Mutating a minibinder against the IS66 accessory protein TnpB

The target is the IS66 family insertion sequence element accessory protein TnpB.

Target sequence: MGIEAVCGAAESKSGMYWVVGASVDFRCGAERLLMQVREVLGRNPLDGSAFVFRNRRSNRIKVLRVDAQGVWLATRRLHEGRFCWVSALEPMASLTRRQFRWLCAGVDWQRLSASLPLEMQV

Starting binder sequence: MMTLQEADDFVDDVLFEKYKDKIKSNEIAGRDEGVTLVFKVKSDDKASDVFKPMSVELGDYEANHVVDEENNVITVLVKPKNQ

Co-folded model of the target and the binder:
Amino acid sequence: MGIEAVCGAAESKSGMYWVVGASVDFRCGAERLLMQVREVLGRNPLDGSAFVFRNRRSNRIKVLRVDAQGVWLATRRLHEGRFCWVSALEPMASLTRRQFRWLCAGVDWQRLSASLPLEMQV
Amino acid sequence: MMTLQEADDFVDDVLFEKYKDKIKSNEIAGRDEGVTLVFKVKSDDKASDVFKPMSVELGDYEANHVVDEENNVITVLVKPKNQ
Repeated sequence: MGIEAVCGAAESKSGMYWVVGASVDFRCGAERLLMQVREVLGRNPLDGSAFVFRNRRSNRIKVLRVDAQGVWLATRRLHEGRFCWVSALEPMASLTRRQFRWLCAGVDWQRLSASLPLEMQV
Repeated sequence: MMTLQEADDFVDDVLFEKYKDKIKSNEIAGRDEGVTLVFKVKSDDKASDVFKPMSVELGDYEANHVVDEENNVITVLVKPKNQ
């Protein structure tokens, strides 16, 4: 199960989808990322939400989620191109499930969100 | 046994340089009990043709795989050695 599974209907009912603006050191494991959510972002990482982080180059992402089975961590790397991201100065922003799927797929989710009503996209 | 960190290192150190001209993106996901690798193959290549030599690199790991020719995706499920 990859990043797409995090967007499943059962998962979306229990939490939010967050994008973190600042890059992180991708040598960080799950424990350090959880500490960053709790200590730096001021969020409860155990509420079923998903958090997406980027490296400096924005060609890799990590998706972190805690559920009843424990800590789930996924990373995705684009061979060419970059993930579309919020300002690095944005501490974090909430995404809809659709926007999260677009971001993780490497789509320009900000442009799509501005062009079409969210309910017209699956 | 393959942890998420070991999987990331294996993909970066062994697979990326050999297959980067044939792969659009890769994904590594999992928990402590198992790791999933996903490779989205470029449209000019067939997933099955890319997987054949890649499977040799995976030889020491106990792994199951699915090759989706229609979507050009290779999925590898790597189990801990002691299962």

All structures and outcomes here are computational predictions, not measurements.

1. With the starting binder as the parent sequence, what does N to G at position 26 do? Predicted affinity falls sharply. N26, in the binder's first strand, makes a backbone hydrogen bond with the backbone of target R77, whereas the candidate cannot be placed reliably on the target. Glycine could form the same bond, so its flexibility may be what unsettles the strand.

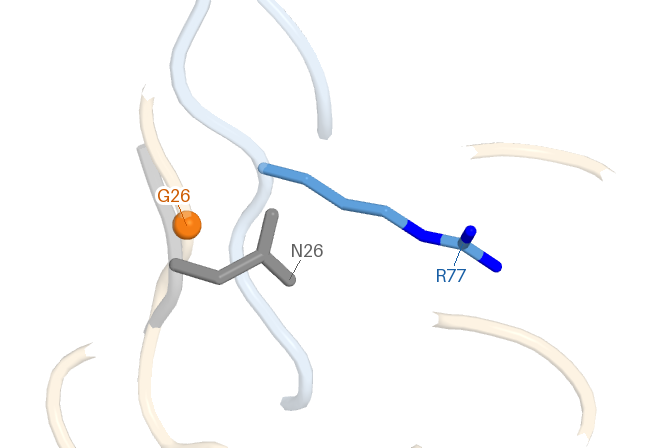
N to G at position 26, with the old side chain in gray, the new residue in orange and target R77 in blue. Each close-up shows one of several predicted models, with close polar atoms joined by dashes; some don't hold up in repeat predictions, and the text doesn't count them.

2. What about K to L at position 24, in the same strand? Predicted affinity is essentially unchanged, and the parent sequence stays. Lysine and leucine both pair with target H79 through the main chain, which suggests that the side chain matters little here.

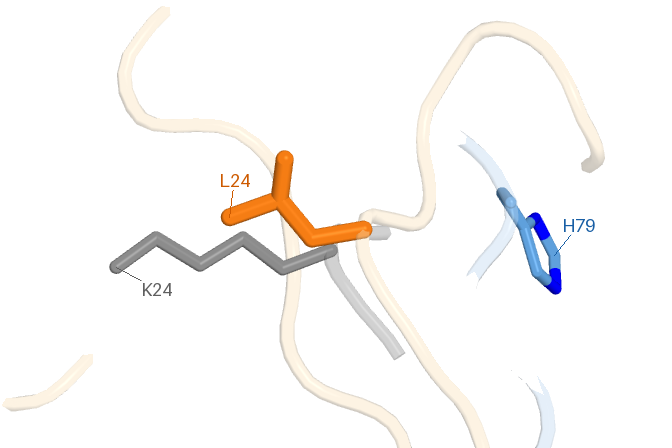
K to L at position 24, beside target H79.

3. How does the binder fare with G to H at position 30 and K to Q at position 42? Its predicted affinity falls. Strand position 30 keeps its backbone bond to target L73, while loop position 42 trades a faint contact with target E80 for one with H79. These small differences do not explain the loss.

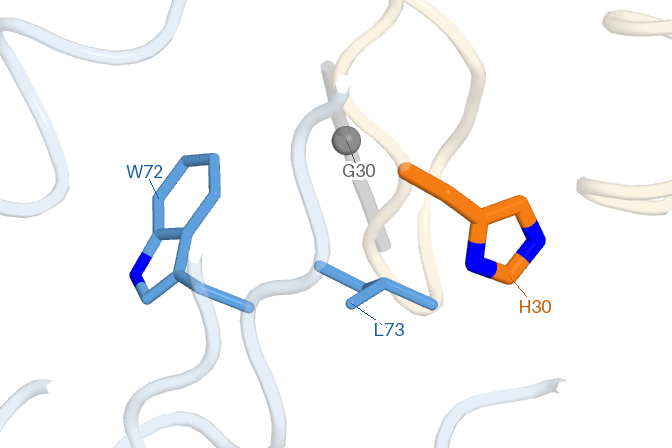
G to H at position 30, near target W72 and L73.

4. What follows from S to K at position 25? Predicted affinity falls steeply. The small serine in the binder's strand rests against target L78, and with lysine no dependable binding arrangement emerges. A long, charged side chain may be hard to fit beside that leucine.

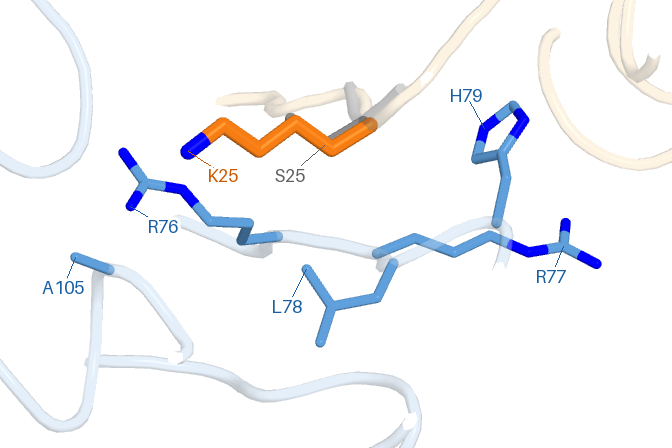
S to K at position 25, with target R76, R77, L78, H79 and A105.

5. Does F to Y at position 16, in the binder's first helix, make a difference? Predicted affinity holds about level, and the mutation is not kept. Either ring lies against target R77 and H79. Elsewhere, binder D8 loses its salt bridge to target R60 and binder E27 sits close to the like-charged target E4, at no evident net cost.

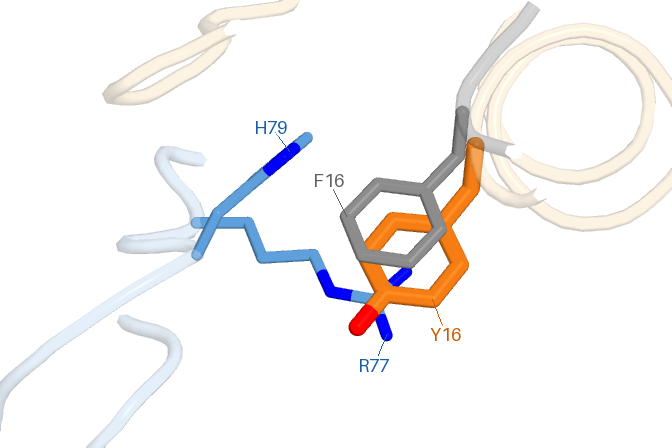
F to Y at position 16, beside target R77 and H79.

6. What happens with K to Y at position 20 and E to S at position 27? Predicted affinity falls. Loop position 20 loses a backbone hydrogen bond to target H79. In the strand, E27 forms a salt bridge with target R76, touches G2 and I3 and bonds to the I3 backbone, but serine merely contacts R76. Losing glutamate's reach and charge is a plausible cause, though neither mutation is tested alone.

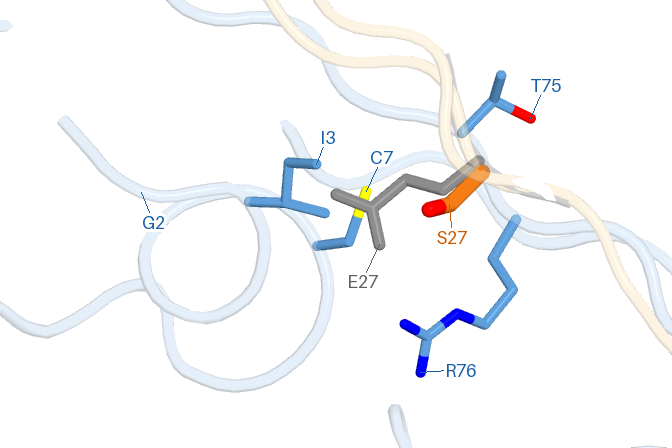
E to S at position 27, with target G2, I3 and R76 among the residues drawn.

7. How does R to D at position 31 turn out? Predicted affinity falls, and the binder's placement becomes uncertain. From the first strand, R31 makes a salt bridge to target D67, lies against Q69 and W72, and hydrogen bonds to the G70 backbone. Aspartate is much shorter and would probably be repelled by D67.

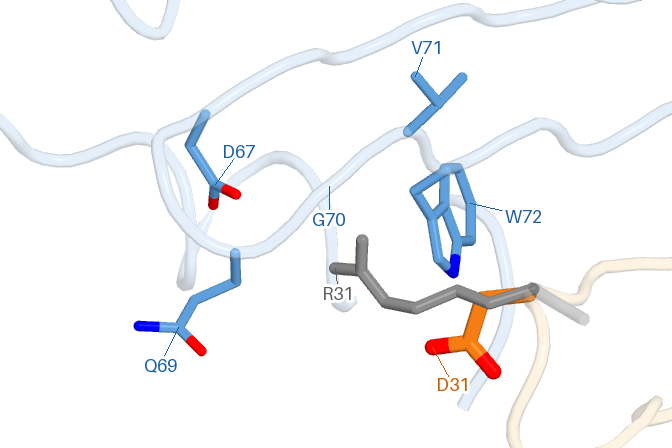
R to D at position 31, near target D67, Q69, G70 and W72.

8. And R to K at position 31? Here too predicted affinity falls. Lysine still touches target W72 but gives up the links to D67, Q69 and G70. Positive charge alone seems insufficient, perhaps because arginine's broad, flat tip can engage several partners at once.

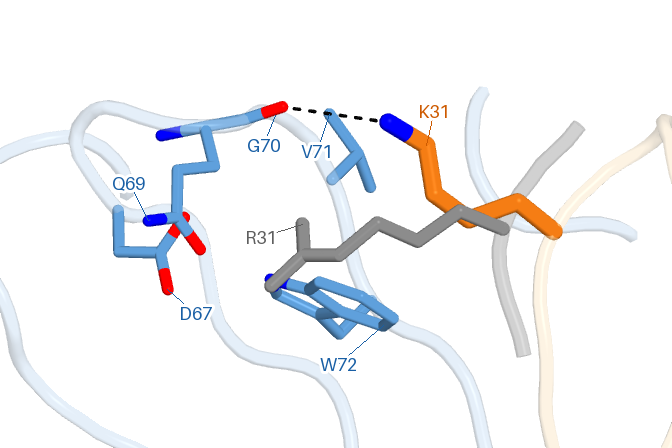
R to K at position 31, near target D67, Q69, G70 and W72.

9. What if N to I at position 26 accompanies R to K at position 31? Predicted affinity falls for this pair. The binder shifts, position 26 loses its backbone pairing with target R77, and the new residues only graze target T75 and Q69, respectively. The binder's helix finds new contacts through L4 and Q5 but loses the salt bridges from D8 to target R60 and from D12 to target R77.

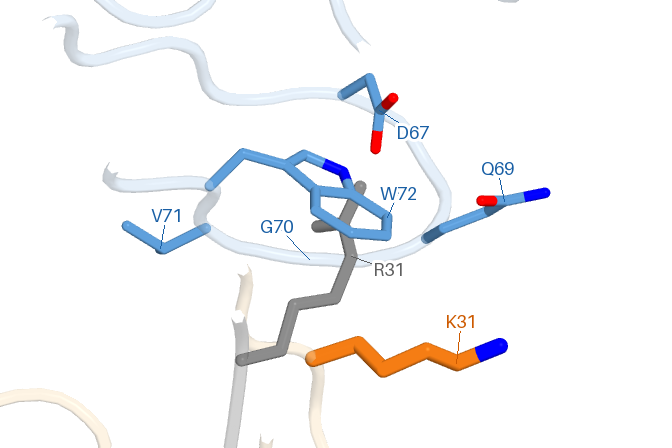
R to K at position 31, one of two mutations, with target D67, Q69 and W72.

10. What is the effect of I to V at position 28? Predicted affinity rises sharply, and this candidate becomes the parent sequence. Valine, one carbon smaller, keeps the strand's backbone bond to target T75 while dropping isoleucine's packing against it. Binder D8 also loses its salt bridge to target R60. The contacts do not account for the gain, although a smaller residue that still favors strands might let the backbones settle together more easily.

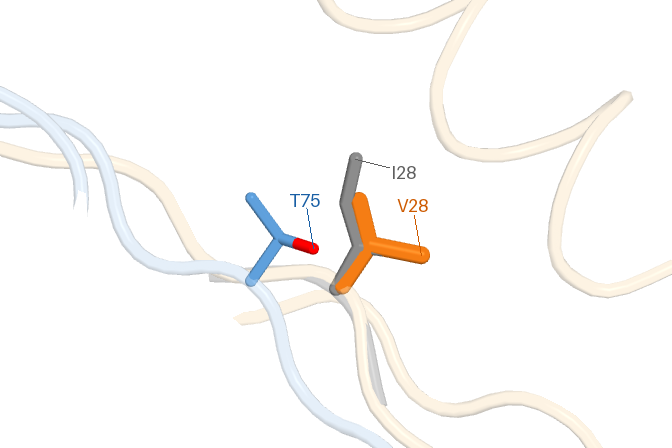
I to V at position 28, beside target T75.

11. On this new parent sequence, what do D to E at position 12 and G to Y at position 30 bring? They bring a large fall in predicted affinity. In the helix, D12 forms salt bridges with target R60 and R77, while glutamate touches both but bridges only R77. Binder Y30 keeps the backbone bond to target L73, yet its neighbors A29 and R31 lose contacts with target W72, Q69 and G70. The bulky ring may disturb this stretch, but its share of the loss is unknown.

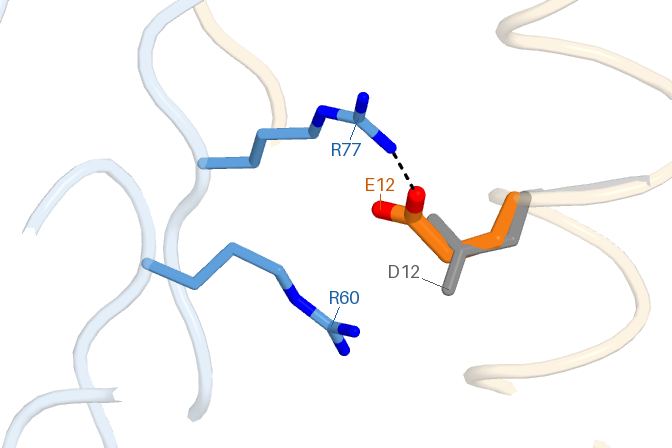
D to E at position 12, with target R60 and R77.

12. How do I to T at position 23 and A to L at position 29 compare with the parent sequence? Predicted affinity barely moves, so neither is carried forward. Threonine turns a faint loop contact with target H79 into hydrogen bonds, and leucine adds target G2 and V6 to alanine's partners, W72 and A74. However, hydrogen bonds from binder K20 to target H79 and from binder R31 to target G70 disappear, possibly offsetting the additions.

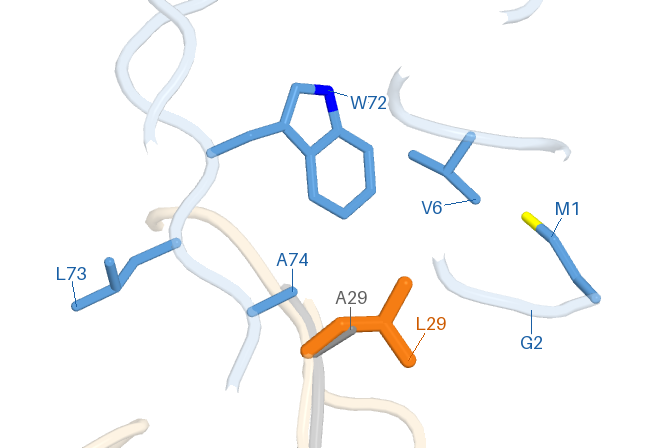
A to L at position 29, near target G2, V6, W72 and A74.

13. What comes of pairing D to E at position 12 with R to H at position 31? Predicted affinity falls a long way. Glutamate again bridges to target R77 but not R60. Histidine, shorter than arginine and mostly uncharged, retains only the contact with target W72. Each position gives up a salt bridge, so either could contribute.

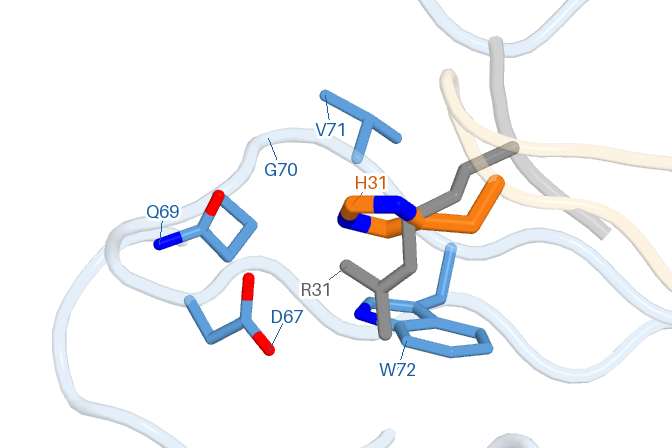
R to H at position 31, with target D67, Q69, G70 and W72.

14. Where do N to Y at position 26 and R to K at position 31 lead? Predicted affinity falls heavily. The parent residues hold the backbone of target R77 and the patch around target D67, but the candidate's modelled position is too uncertain to show what replaces those contacts. Lysine is already unfavorable alone in candidate 8, and tyrosine may add to the cost.

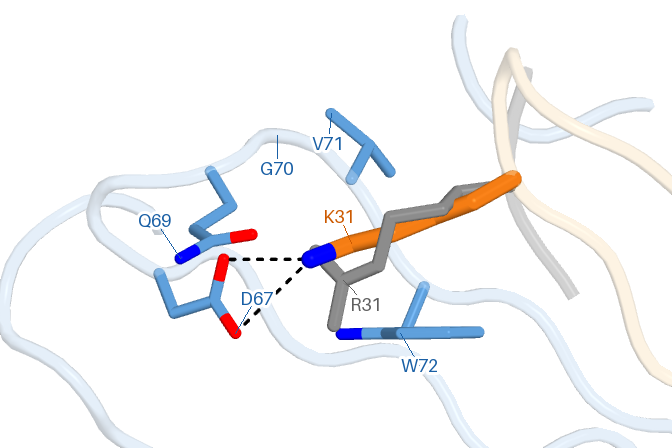
R to K at position 31, shown with target D67, Q69, G70, V71 and W72.

15. What about D to E at position 12 with R to L at position 31? The result is a fall in predicted affinity. This time glutamate keeps the salt bridges to both target R60 and R77. Leucine lies along target Q69 through W72, but its nonpolar side chain cannot bond to D67 or G70. Those missing polar links may matter more than the ones gained by binder Q5 and D8.

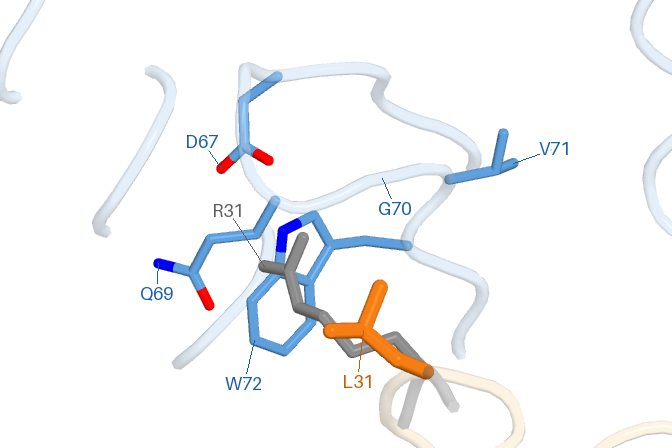
R to L at position 31, beside target D67 and Q69 through W72.

16. How does the binder respond to S to A at position 25 and N to Y at position 26? Its predicted affinity falls sharply. Alanine loses serine's contact with target L78 and only brushes R77. Tyrosine keeps the backbone bond to R77 and also leans on that residue, while binder E27 stops packing against target R76. Either the lost hydroxyl or the added bulk could be responsible.

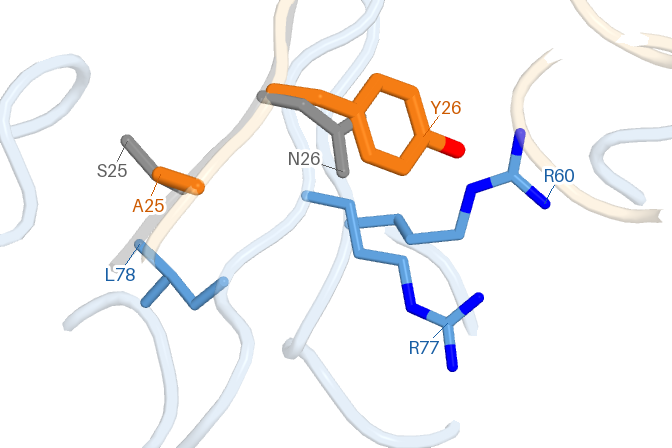
S to A at position 25 and N to Y at position 26, with target R60, R77 and L78.

17. What do K to Q at position 20 and R to L at position 31 do together? Predicted affinity falls far below that of the parent sequence. Glutamine loses the loop's hydrogen bond to target H79 and scarcely reaches it. Of arginine's partners, leucine keeps only target W72. New packing by binder V28, A29 and T36 apparently cannot make up for these losses.

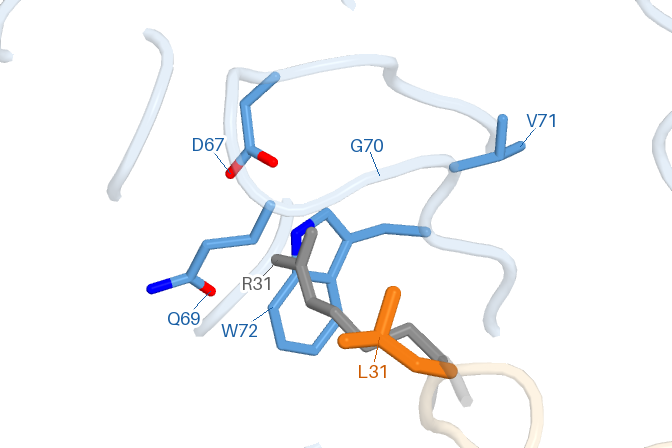
R to L at position 31, with target D67, Q69, G70 and W72.

18. What is the outcome of D to R at position 8 with S to V at position 25? There is a steep fall in predicted affinity. In the parent sequence, D8 in the helix hardly contacts target T75 and S25 sits against target L78, while the candidate yields no trustworthy complex. Arginine might be repelled by target R60, or branched valine might crowd the serine's site.

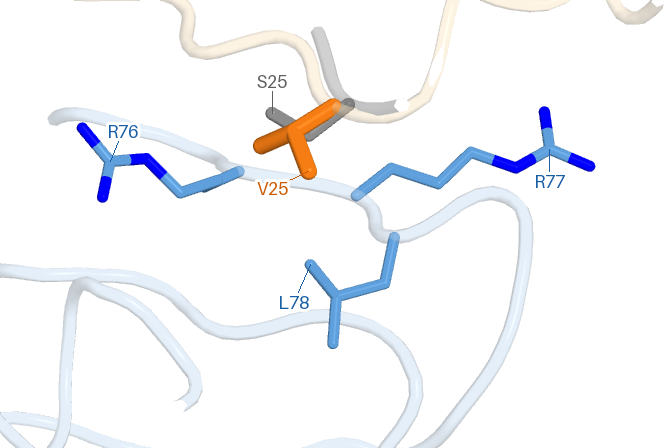
S to V at position 25, overlaid on the parent's pose, with target R76, R77 and L78.

19. What happens with D to Q at position 8 and N to D at position 26? Predicted affinity rises, and both mutations are kept. Glutamine settles against target T75. Aspartate preserves the backbone bond to target R77, adds packing and a salt bridge with it, and hydrogen bonds to target H79. Elsewhere, binder T36 gains contact with target M1, and binder L4 leaves target L73. A negative charge on a side chain of asparagine's size plausibly suits R77, but the two mutations cannot be credited separately.

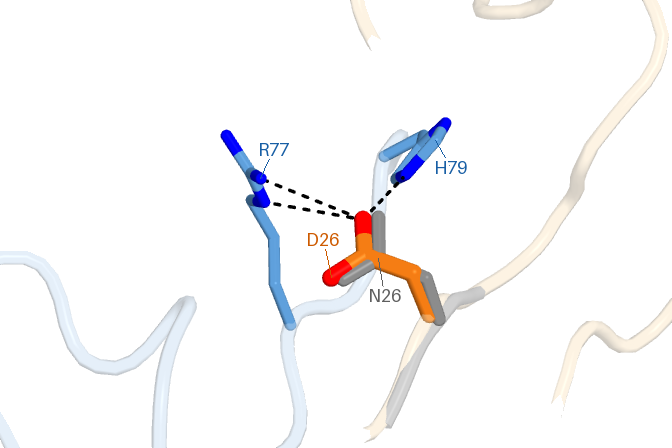
N to D at position 26, beside target R77 and H79.

The best design overall is candidate 19, which carries D to Q at position 8, N to D at position 26 and I to V at position 28. Its predicted affinity is far above that of the starting binder, and its interface is modelled with confidence.

Final binder sequence: MMTLQEAQDFVDDVLFEKYKDKIKSDEVAGRDEGVTLVFKVKSDDKASDVFKPMSVELGDYEANHVVDEENNVITVLVKPKNQ

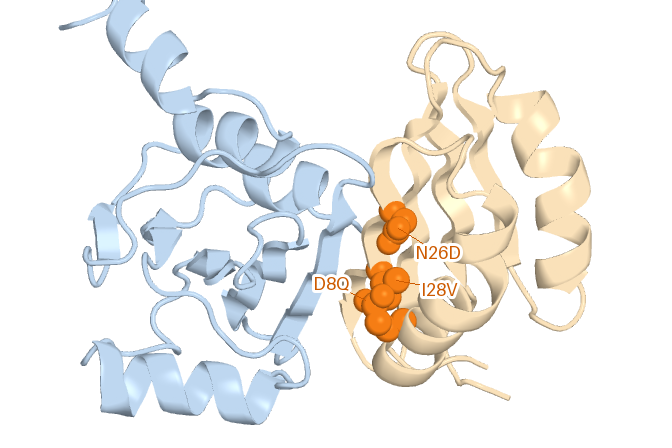
The whole final complex, with the target in pale blue, the binder in pale orange and the side chains that differ from the start as orange spheres.

The predictions favor a binder that lays a strand alongside the target's own, with positions 24, 26, 28 and 30 pairing through the backbone with target H79, R77, T75 and L73. Compact residues suit much of this strand. Valine in place of isoleucine at 28 is the only gain traced to a single mutation, and the best design keeps serine at 25 and glycine at 30. Position 24 accepts leucine, as does position 29 in the company of threonine at 23.

Around the strand, the predictions favor matched charges: aspartate at 12 for target R60 and R77, aspartate at 26 for R77, glutamate at 27 for R76, and arginine at 31 for D67. In the helix, either phenylalanine or tyrosine serves at 16, and the best design has neutral glutamine at 8, where a salt bridge to target R60 appears dispensable.

The clearest things to avoid are glycine at 26, lysine at 25 and replacing arginine at 31, since every candidate lacking that arginine falls in predicted affinity. Large residues at 30, isoleucine or tyrosine at 26, alanine or valine at 25, glutamate at 12, serine at 27 and replacements for lysine at 20 also look unfavorable, though they appear only in paired mutations. Extra contacts alone do not reliably raise predicted affinity against this target, which seems to reward a well-fitted strand with its key polar links intact.